# Designing a nanobody against diphthamide biosynthesis protein 4

The target is diphthamide biosynthesis protein 4 from the fission yeast Schizosaccharomyces pombe.

Target sequence: MNHYSVLNLKDGKTYTDDEIKEAYRKALLLFHPDKCKEKPSVVYTIDQVKEAYQVLSSEKDRQQYQIKQEEESSHYYSIVDLSEFEELDNGSYYYPCRCGDLGGYVVTEDDLENNRSVVPCMGCSLTIQVDYEIAESDS

Starting nanobody (VHH) sequence: QVQLVESGGALVQPGGSLRLSCAASGFTGETLTDRWYRQAPGKEREWVAGILVVNGETKYEDSVKGRFTISRDDARNTVYLQMNSLKPEDTAVYYCAKKAPNYYGRWENYWGQGTQVTVSS

In silico complex, binder last:
Amino acid sequence: MNHYSVLNLKDGKTYTDDEIKEAYRKALLLFHPDKCKEKPSVVYTIDQVKEAYQVLSSEKDRQQYQIKQEEESSHYYSIVDLSEFEELDNGSYYYPCRCGDLGGYVVTEDDLENNRSVVPCMGCSLTIQVDYEIAESDS
Amino acid sequence: QVQLVESGGALVQPGGSLRLSCAASGFTGETLTDRWYRQAPGKEREWVAGILVVNGETKYEDSVKGRFTISRDDARNTVYLQMNSLKPEDTAVYYCAKKAPNYYGRWENYWGQGTQVTVSS
């Protein structure tokens, strides 16, 4: 989970403390279940929004977070064809992770429709790229 | 609204046995997997065992294979971890996790609060 994305900010850009605070305020309104007028395609909880602000609230903390993200980007990365996934009745797909989690990678039809092909294991964060043919998403 | 509650953690001598339980409530969507993790002091959380709900398939981390058994009781919405031949290296807080969709259809991990297992030497 990228904390900048939780606050609806672009990763890799430099922000001031005030910009982070404003993004936090907007994210609270966007993801509050009682106040959201439209459901966004990616939804975070209020607790996730609060955690993101806690992590990003000062320049020092942002720098530490950036260092950790750069270290994690060296995780193993492999390509797995969607045909190797098992399909569930609800249209989701799962694939076991080499960490041992039998459903470590999960891809929904919504993920495929939105071209989300980079999927972390939900148990260990090891990341794969899911390969699928564009003709499946063509209309 | 969803809740996972672990129990059964205790202090036990090397070679002993424990059974951990994870009671689930409030889940309305499909569960994909139930899993056990553990975290020893000063170490990262590690996966221990998992069970795939659709077919009952199980898998274990190498160091616990043959000693630990994961199982489910669907009627009670409870997942178990039977731990035999315990070693001091098994000392950790044990967490259960459930992978299930949230309100918006996005898959999430749900975690319990953990139960302490101590294998005393």

The target site combines strand residues, including Leu88, Tyr94 and Val106, with loop residues, including Asp89, Asn90, Gly100 to Gly104, Thr108, Met122 and Gly123. Numbering is sequential along each chain and follows no antibody scheme.

All structures and binding outcomes here are computed, and none is measured. Each mutant is made from, and compared with, the working design, meaning the best so far. At first this is the starting nanobody, which cannot be placed reliably on the target.

## Mutant 1

If T33Y+Y103D is made, does predicted binding suffer?

Yes, it suffers. Neither this mutant, altered in CDR1 and CDR3, nor its parent has a dependable pose, so contacts cannot explain the decline. The starting nanobody stays.

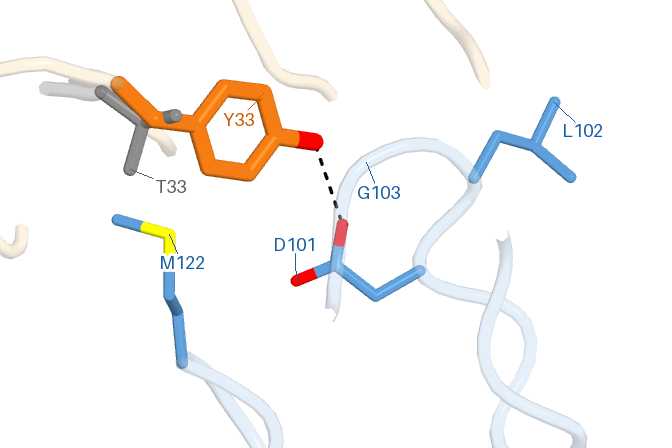
T33Y is shown with the old binder overlaid on the new pose, the old side chain gray, the new one orange, and target Asp101, Leu102, Gly103 and Met122 blue. Only one of the repeated predictions is pictured each time, with dashes for its possible hydrogen bonds; the text goes by what most predictions agree on, which may be fewer bonds.

## Mutant 2

Could T33Y+V54P+K99F give the binder a tighter hold?

Yes, a far tighter hold is predicted, and a well-defined pose appears. In CDR1, Tyr33 hydrogen-bonds to target Asp101 and the Gly103 backbone, while resting against both and Met122. In CDR2, Pro54 meets target Leu88 and Asn90. In CDR3, Phe99 lies against target Val106, Thr108 and Met122, a largely nonpolar patch that plausibly suits an aromatic ring better than a charged lysine.

The substitutions share the credit, and all three enter the working design.

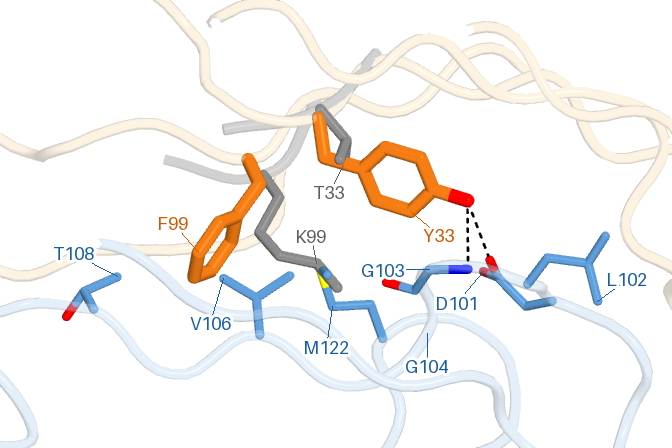
K99F and T33Y are overlaid near target Asp101, Gly103, Val106, Thr108 and Met122.

## Mutant 3

Does Y33T+F99L+N102D hurt or help binding?

It is predicted to hurt. Binder Thr33 only grazes target Asp101 and Gly103, without the tyrosine's hydrogen bonds. Binder Leu99 keeps target Met122 but loses Val106 and Thr108, while binder position 102 makes no lasting contact either way.

The pose shifts, and binder Arg35 gains a salt bridge to target Asp101, apparently too little to offset the smaller side chains. The working design stays.

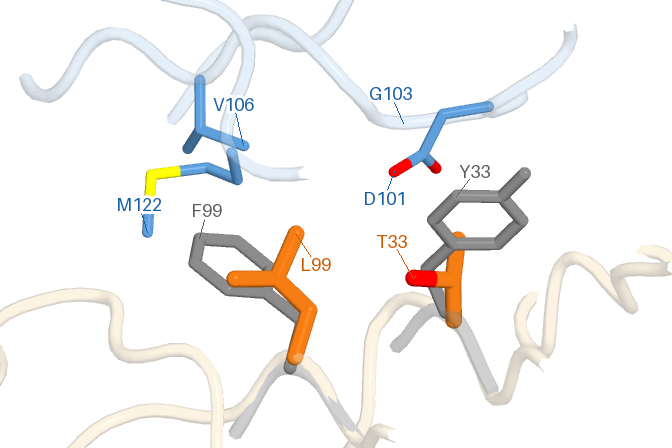
Y33T and F99L are overlaid beside target Asp101, Gly103, Val106 and Met122.

## Mutant 4

Would N55Y+F99Q hurt how this binder sticks?

Yes, it is predicted to hurt badly, leaving no reliable pose. Polar glutamine may be a poor replacement for the ring against target Val106 and Met122. Binder Asn55 only brushes target Leu88 and Asp89, but a bulky tyrosine there could also contribute. Neither substitution is kept.

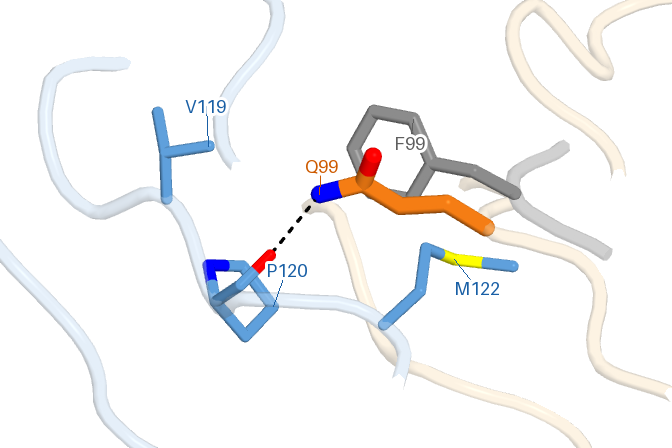
F99Q is overlaid near target Val119, Pro120 and Met122.

## Mutant 5

Is Y33T+F99G expected to keep, gain or lose binding?

It is expected to lose a great deal, and its placement becomes uncertain. Both binder rings that meet target Met122 disappear, along with the tyrosine's hydrogen bonds. Glycine lacks even the nonpolar side chain that leucine offers in mutant 3, which may explain the larger loss. The pair is dropped.

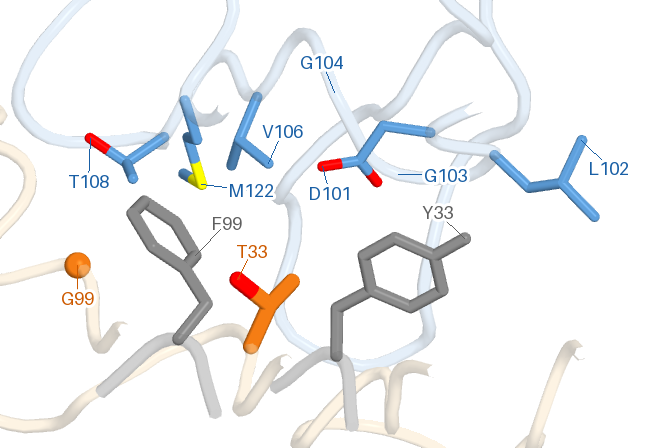
Y33T and F99G appear with target Asp101, Gly103, Val106, Thr108 and Met122.

## Mutant 6

If G29D+P101L+N102D is made, does binding suffer?

No, predicted binding improves. None of these CDR1 and CDR3 positions touches the target steadily, before or after. Elsewhere, binder Asn55 settles against target Leu88, and binder Arg106 no longer sits near target Arg116. The benefit may therefore be indirect, through loop shape and reduced charge repulsion. All three substitutions are carried forward.

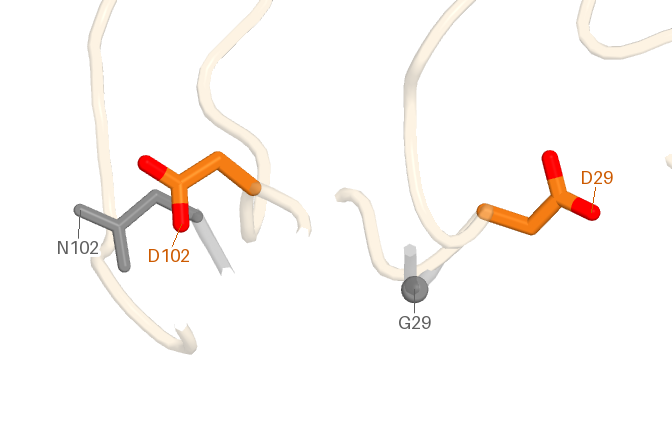
N102D and G29D are shown, with no target residue near enough to draw.

## Mutant 7

Could R106K+E108T tighten the binder's hold?

Yes, the modelled hold is tighter. Neither CDR3 position has a persistent target contact in either design, but binder Glu30 gains a hydrogen bond to target Asn90. That bond may contribute, although the contacts do not show how the substitutions bring it about. Both join the working design.

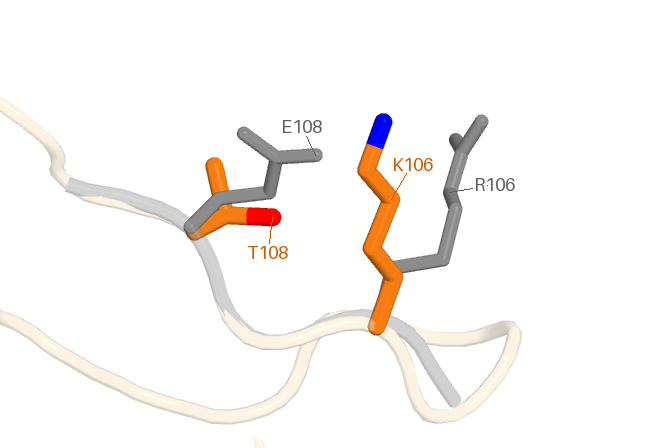
R106K and E108T are overlaid, with no target residue in drawing range.

## Mutant 8

Does Y33I+L52W+P54R help binding or hurt it?

It hurts predicted binding severely, and no convincing pose remains. Isoleucine cannot reproduce the side-chain hydrogen bonds of binder Tyr33. In the working design, binder Leu52 fits against target Leu88 and Tyr94, with binder Pro54 nearby, so tryptophan and arginine may crowd this surface. These effects cannot be separated, and all three substitutions are discarded.

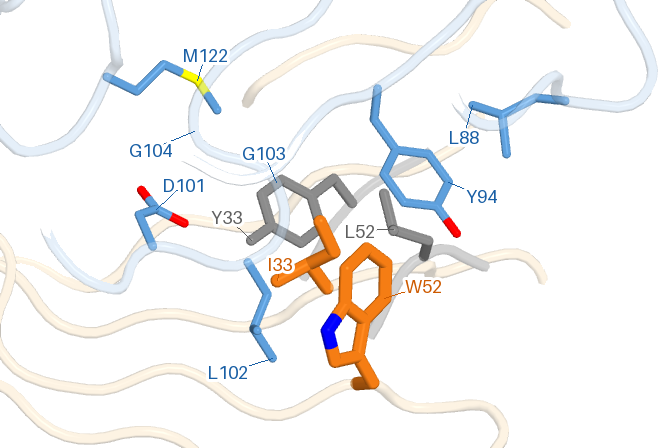
Y33I and L52W appear among target Leu88, Tyr94, Asp101, Gly103 and Met122.

## Mutant 9

Would P54V+Y103D+W107Y weaken how the binder sticks?

Yes, it is predicted to stick less well. Binder Val54 still meets target Leu88 and Asn90, binder Tyr107 still meets target Thr108, and binder position 103 has no steady partner either way.

The contact losses lie in CDR1: Glu30 gives up its bond to target Asn90, and binder Leu32 leaves target Leu88 and Val106. Binder Lys59 gains a salt bridge to target Glu86. The working design is unchanged.

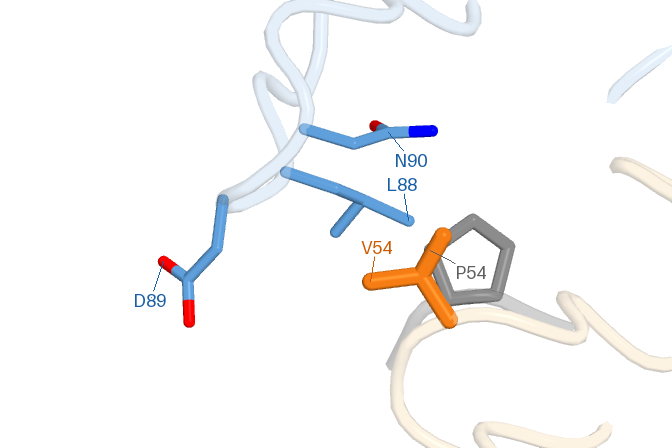
P54V is shown beside target Leu88, Asp89 and Asn90.

## Mutant 10

Should we expect L32Y+R35Y+N55K to keep, gain or lose binding?

A large loss is predicted, with no trustworthy pose. Beforehand, binder Leu32 touches target Leu88 and Val106, binder Arg35 lies against target Met122, and binder Asn55 hydrogen-bonds to the target's Asp89 backbone. The broad tyrosine rings may not fit, and lysine may be too long to preserve that bond. None is kept.

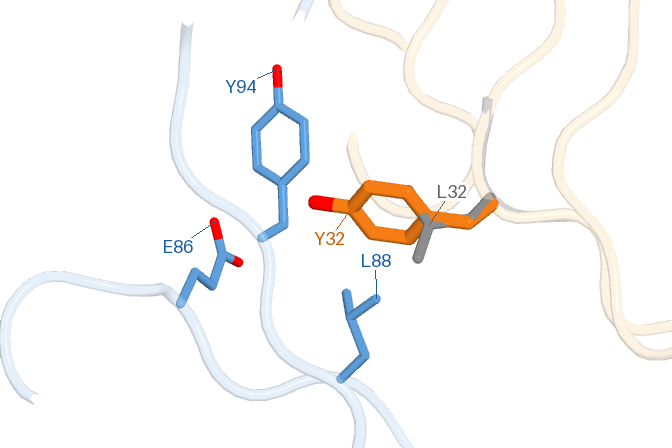
L32Y is overlaid near target Glu86, Leu88 and Tyr94.

## Mutant 11

If the binder receives P54V+T108V, does binding suffer?

Yes, predicted binding suffers slightly. Valine preserves the proline's contacts with target Leu88 and Asn90, and binder position 108 still lacks a steady partner. The CDR1 losses and the salt bridge of mutant 9 recur, perhaps cushioned by new contacts from binder Leu32 to target Ser92 and binder Tyr33 to target Tyr94. The working design stays.

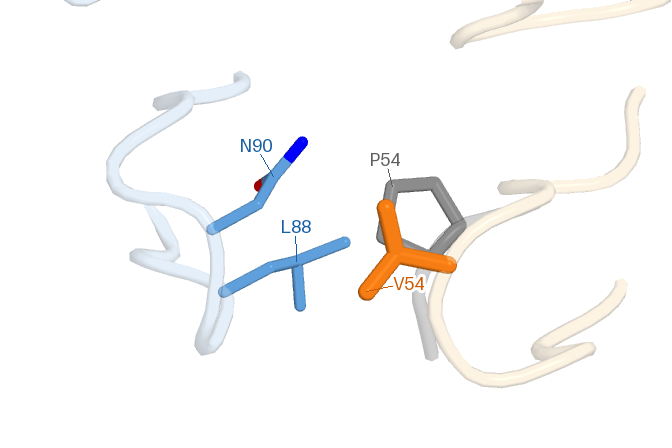
P54V is overlaid beside target Leu88 and Asn90.

## Mutant 12

Could P54I+F99G produce a tighter hold?

No, the computed hold is far looser, and the pose is unresolved. Removing the ring that covers target Val106, Thr108 and Met122 is the likelier cause, consistent with mutant 5, though the isoleucine is not tested alone. Neither substitution is kept.

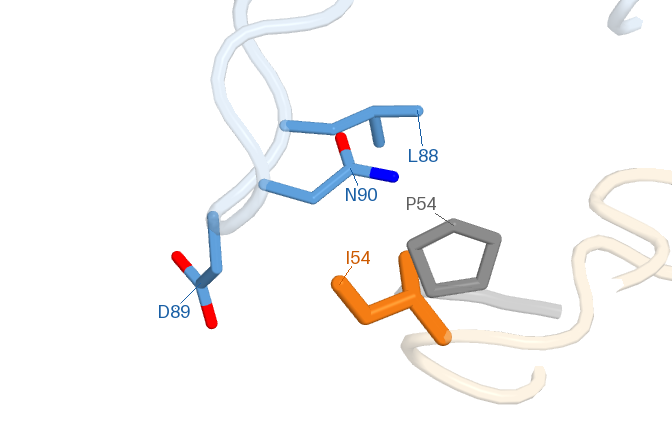
P54I is overlaid next to target Leu88, Asp89 and Asn90.

## Mutant 13

Does Y33V+E57M hurt or help binding?

It is predicted to hurt greatly. Binder Val33 merely skims the target loop from Asp101 to Gly103. Binder Met57 touches target Leu102 but loses the glutamate's hydrogen bond to target Tyr94. The pose shifts, bringing binder Glu30 near the similarly charged target Asp89. The lost hydrogen bonds may help orient the working design, which is retained.

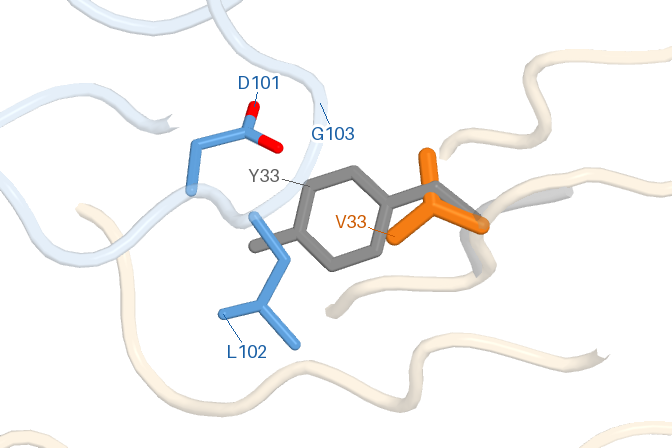
Y33V is overlaid beside target Asp101, Leu102 and Gly103.

## Mutant 14

Would E30N+W107L hurt the binder's grip?

Yes, it is predicted to hurt. Binder Asn30, shorter than glutamate and uncharged, loses the hydrogen bond to target Asn90. Binder Leu107 still reaches target Thr108, though with a smaller side chain. Despite some new contacts, binder Leu32 leaves target Leu88 and Val106, and binder Tyr33 leaves target Met122. Either substitution could be responsible, and both are dropped.

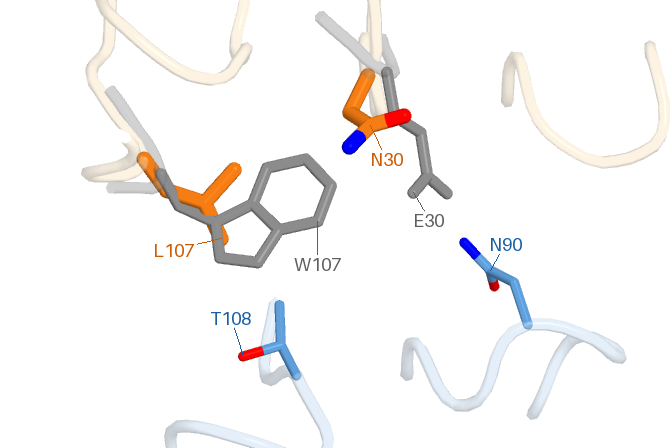
W107L and E30N appear with target Asn90 and Thr108.

## Mutant 15

Is P54V+W107Y likely to keep, gain or lose binding?

It is predicted to keep about the same binding. Both positions retain their target partners, and the other contact changes match mutant 9, so those changes need not be costly overall.

Mutant 9 differs only by Y103D, which points to that substitution as its liability, although direct contacts do not explain why. With no gain here, the working design stays.

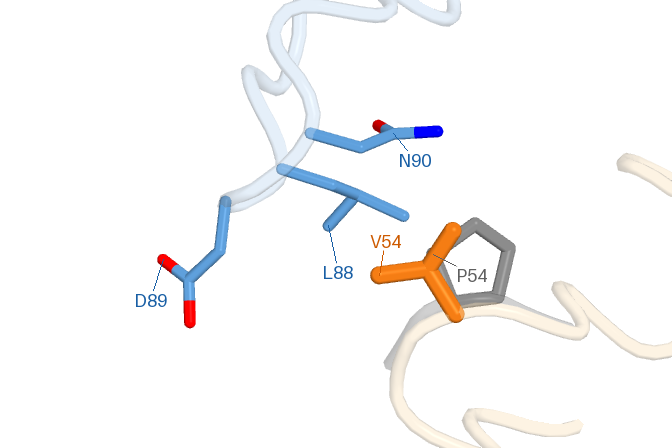
P54V is shown with target Leu88, Asp89 and Asn90.

## Mutant 16

If Y33L+E57I is made, does binding suffer?

Yes, predicted binding suffers heavily. Binder Leu33 rests on target Leu102, which binder Ile57 only brushes. Their predecessors' hydrogen bonds to target Asp101, Gly103 and Tyr94 are gone. In the shifted pose, binder Arg35 engages target Asp101 and Gly103, but apparently cannot compensate. As in mutant 13, this nonpolar pair is discarded.

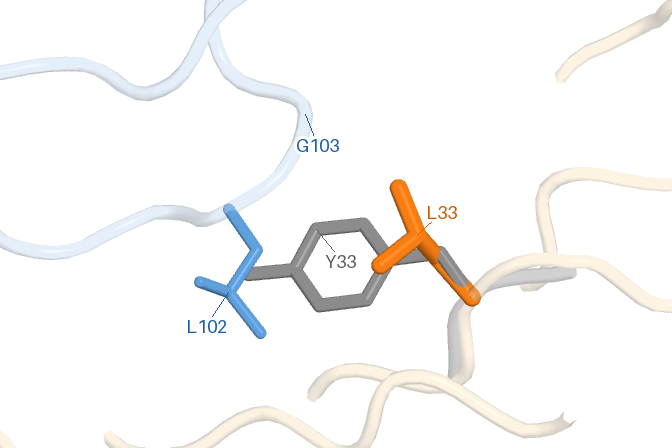
Y33L is overlaid near target Leu102 and Gly103.

## What the predictions favor

The best design overall is mutant 7, which carries G29D+T33Y+V54P+K99F+P101L+N102D+R106K+E108T. It has a confidently modelled interface and is predicted to bind far better than the start.

Final sequence: QVQLVESGGALVQPGGSLRLSCAASGFTDETLYDRWYRQAPGKEREWVAGILVPNGETKYEDSVKGRFTISRDDARNTVYLQMNSLKPEDTAVYYCAKFALDYYGKWTNYWGQGTQVTVSS

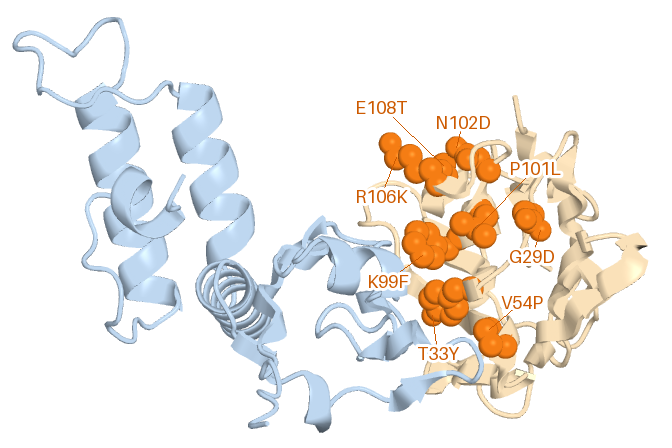
The final complex shows the target in pale blue, the binder in pale orange, and side chains that differ from the start as orange spheres.

The predictions favor aromatic side chains at binder positions 33 and 99. Tyrosine at 33 combines packing with hydrogen bonds to the target's Asp101 loop, and phenylalanine at 99 covers target Val106, Thr108 and Met122. The binder's framework residues Tyr37 and Trp47, never varied here, also hydrogen-bond to target Asp101.

Around target Leu88, the favored binder residues are nonpolar and modest in size: Leu32, Leu52 and Pro54. Valine at 54 is tolerated together with tyrosine at 107. Binder Glu30, Asn55 and Glu57 supply hydrogen bonds to target Asn90, the Asp89 backbone and Tyr94, respectively. Loop positions without direct contacts are also worth varying.

The predictions disfavor mutants that remove the rings at binder positions 33 or 99, add bulk around target Leu88, make binder position 57 nonpolar, or put aspartate at binder position 103. Most of these preferences are inferred from combined substitutions, so each position's share remains uncertain.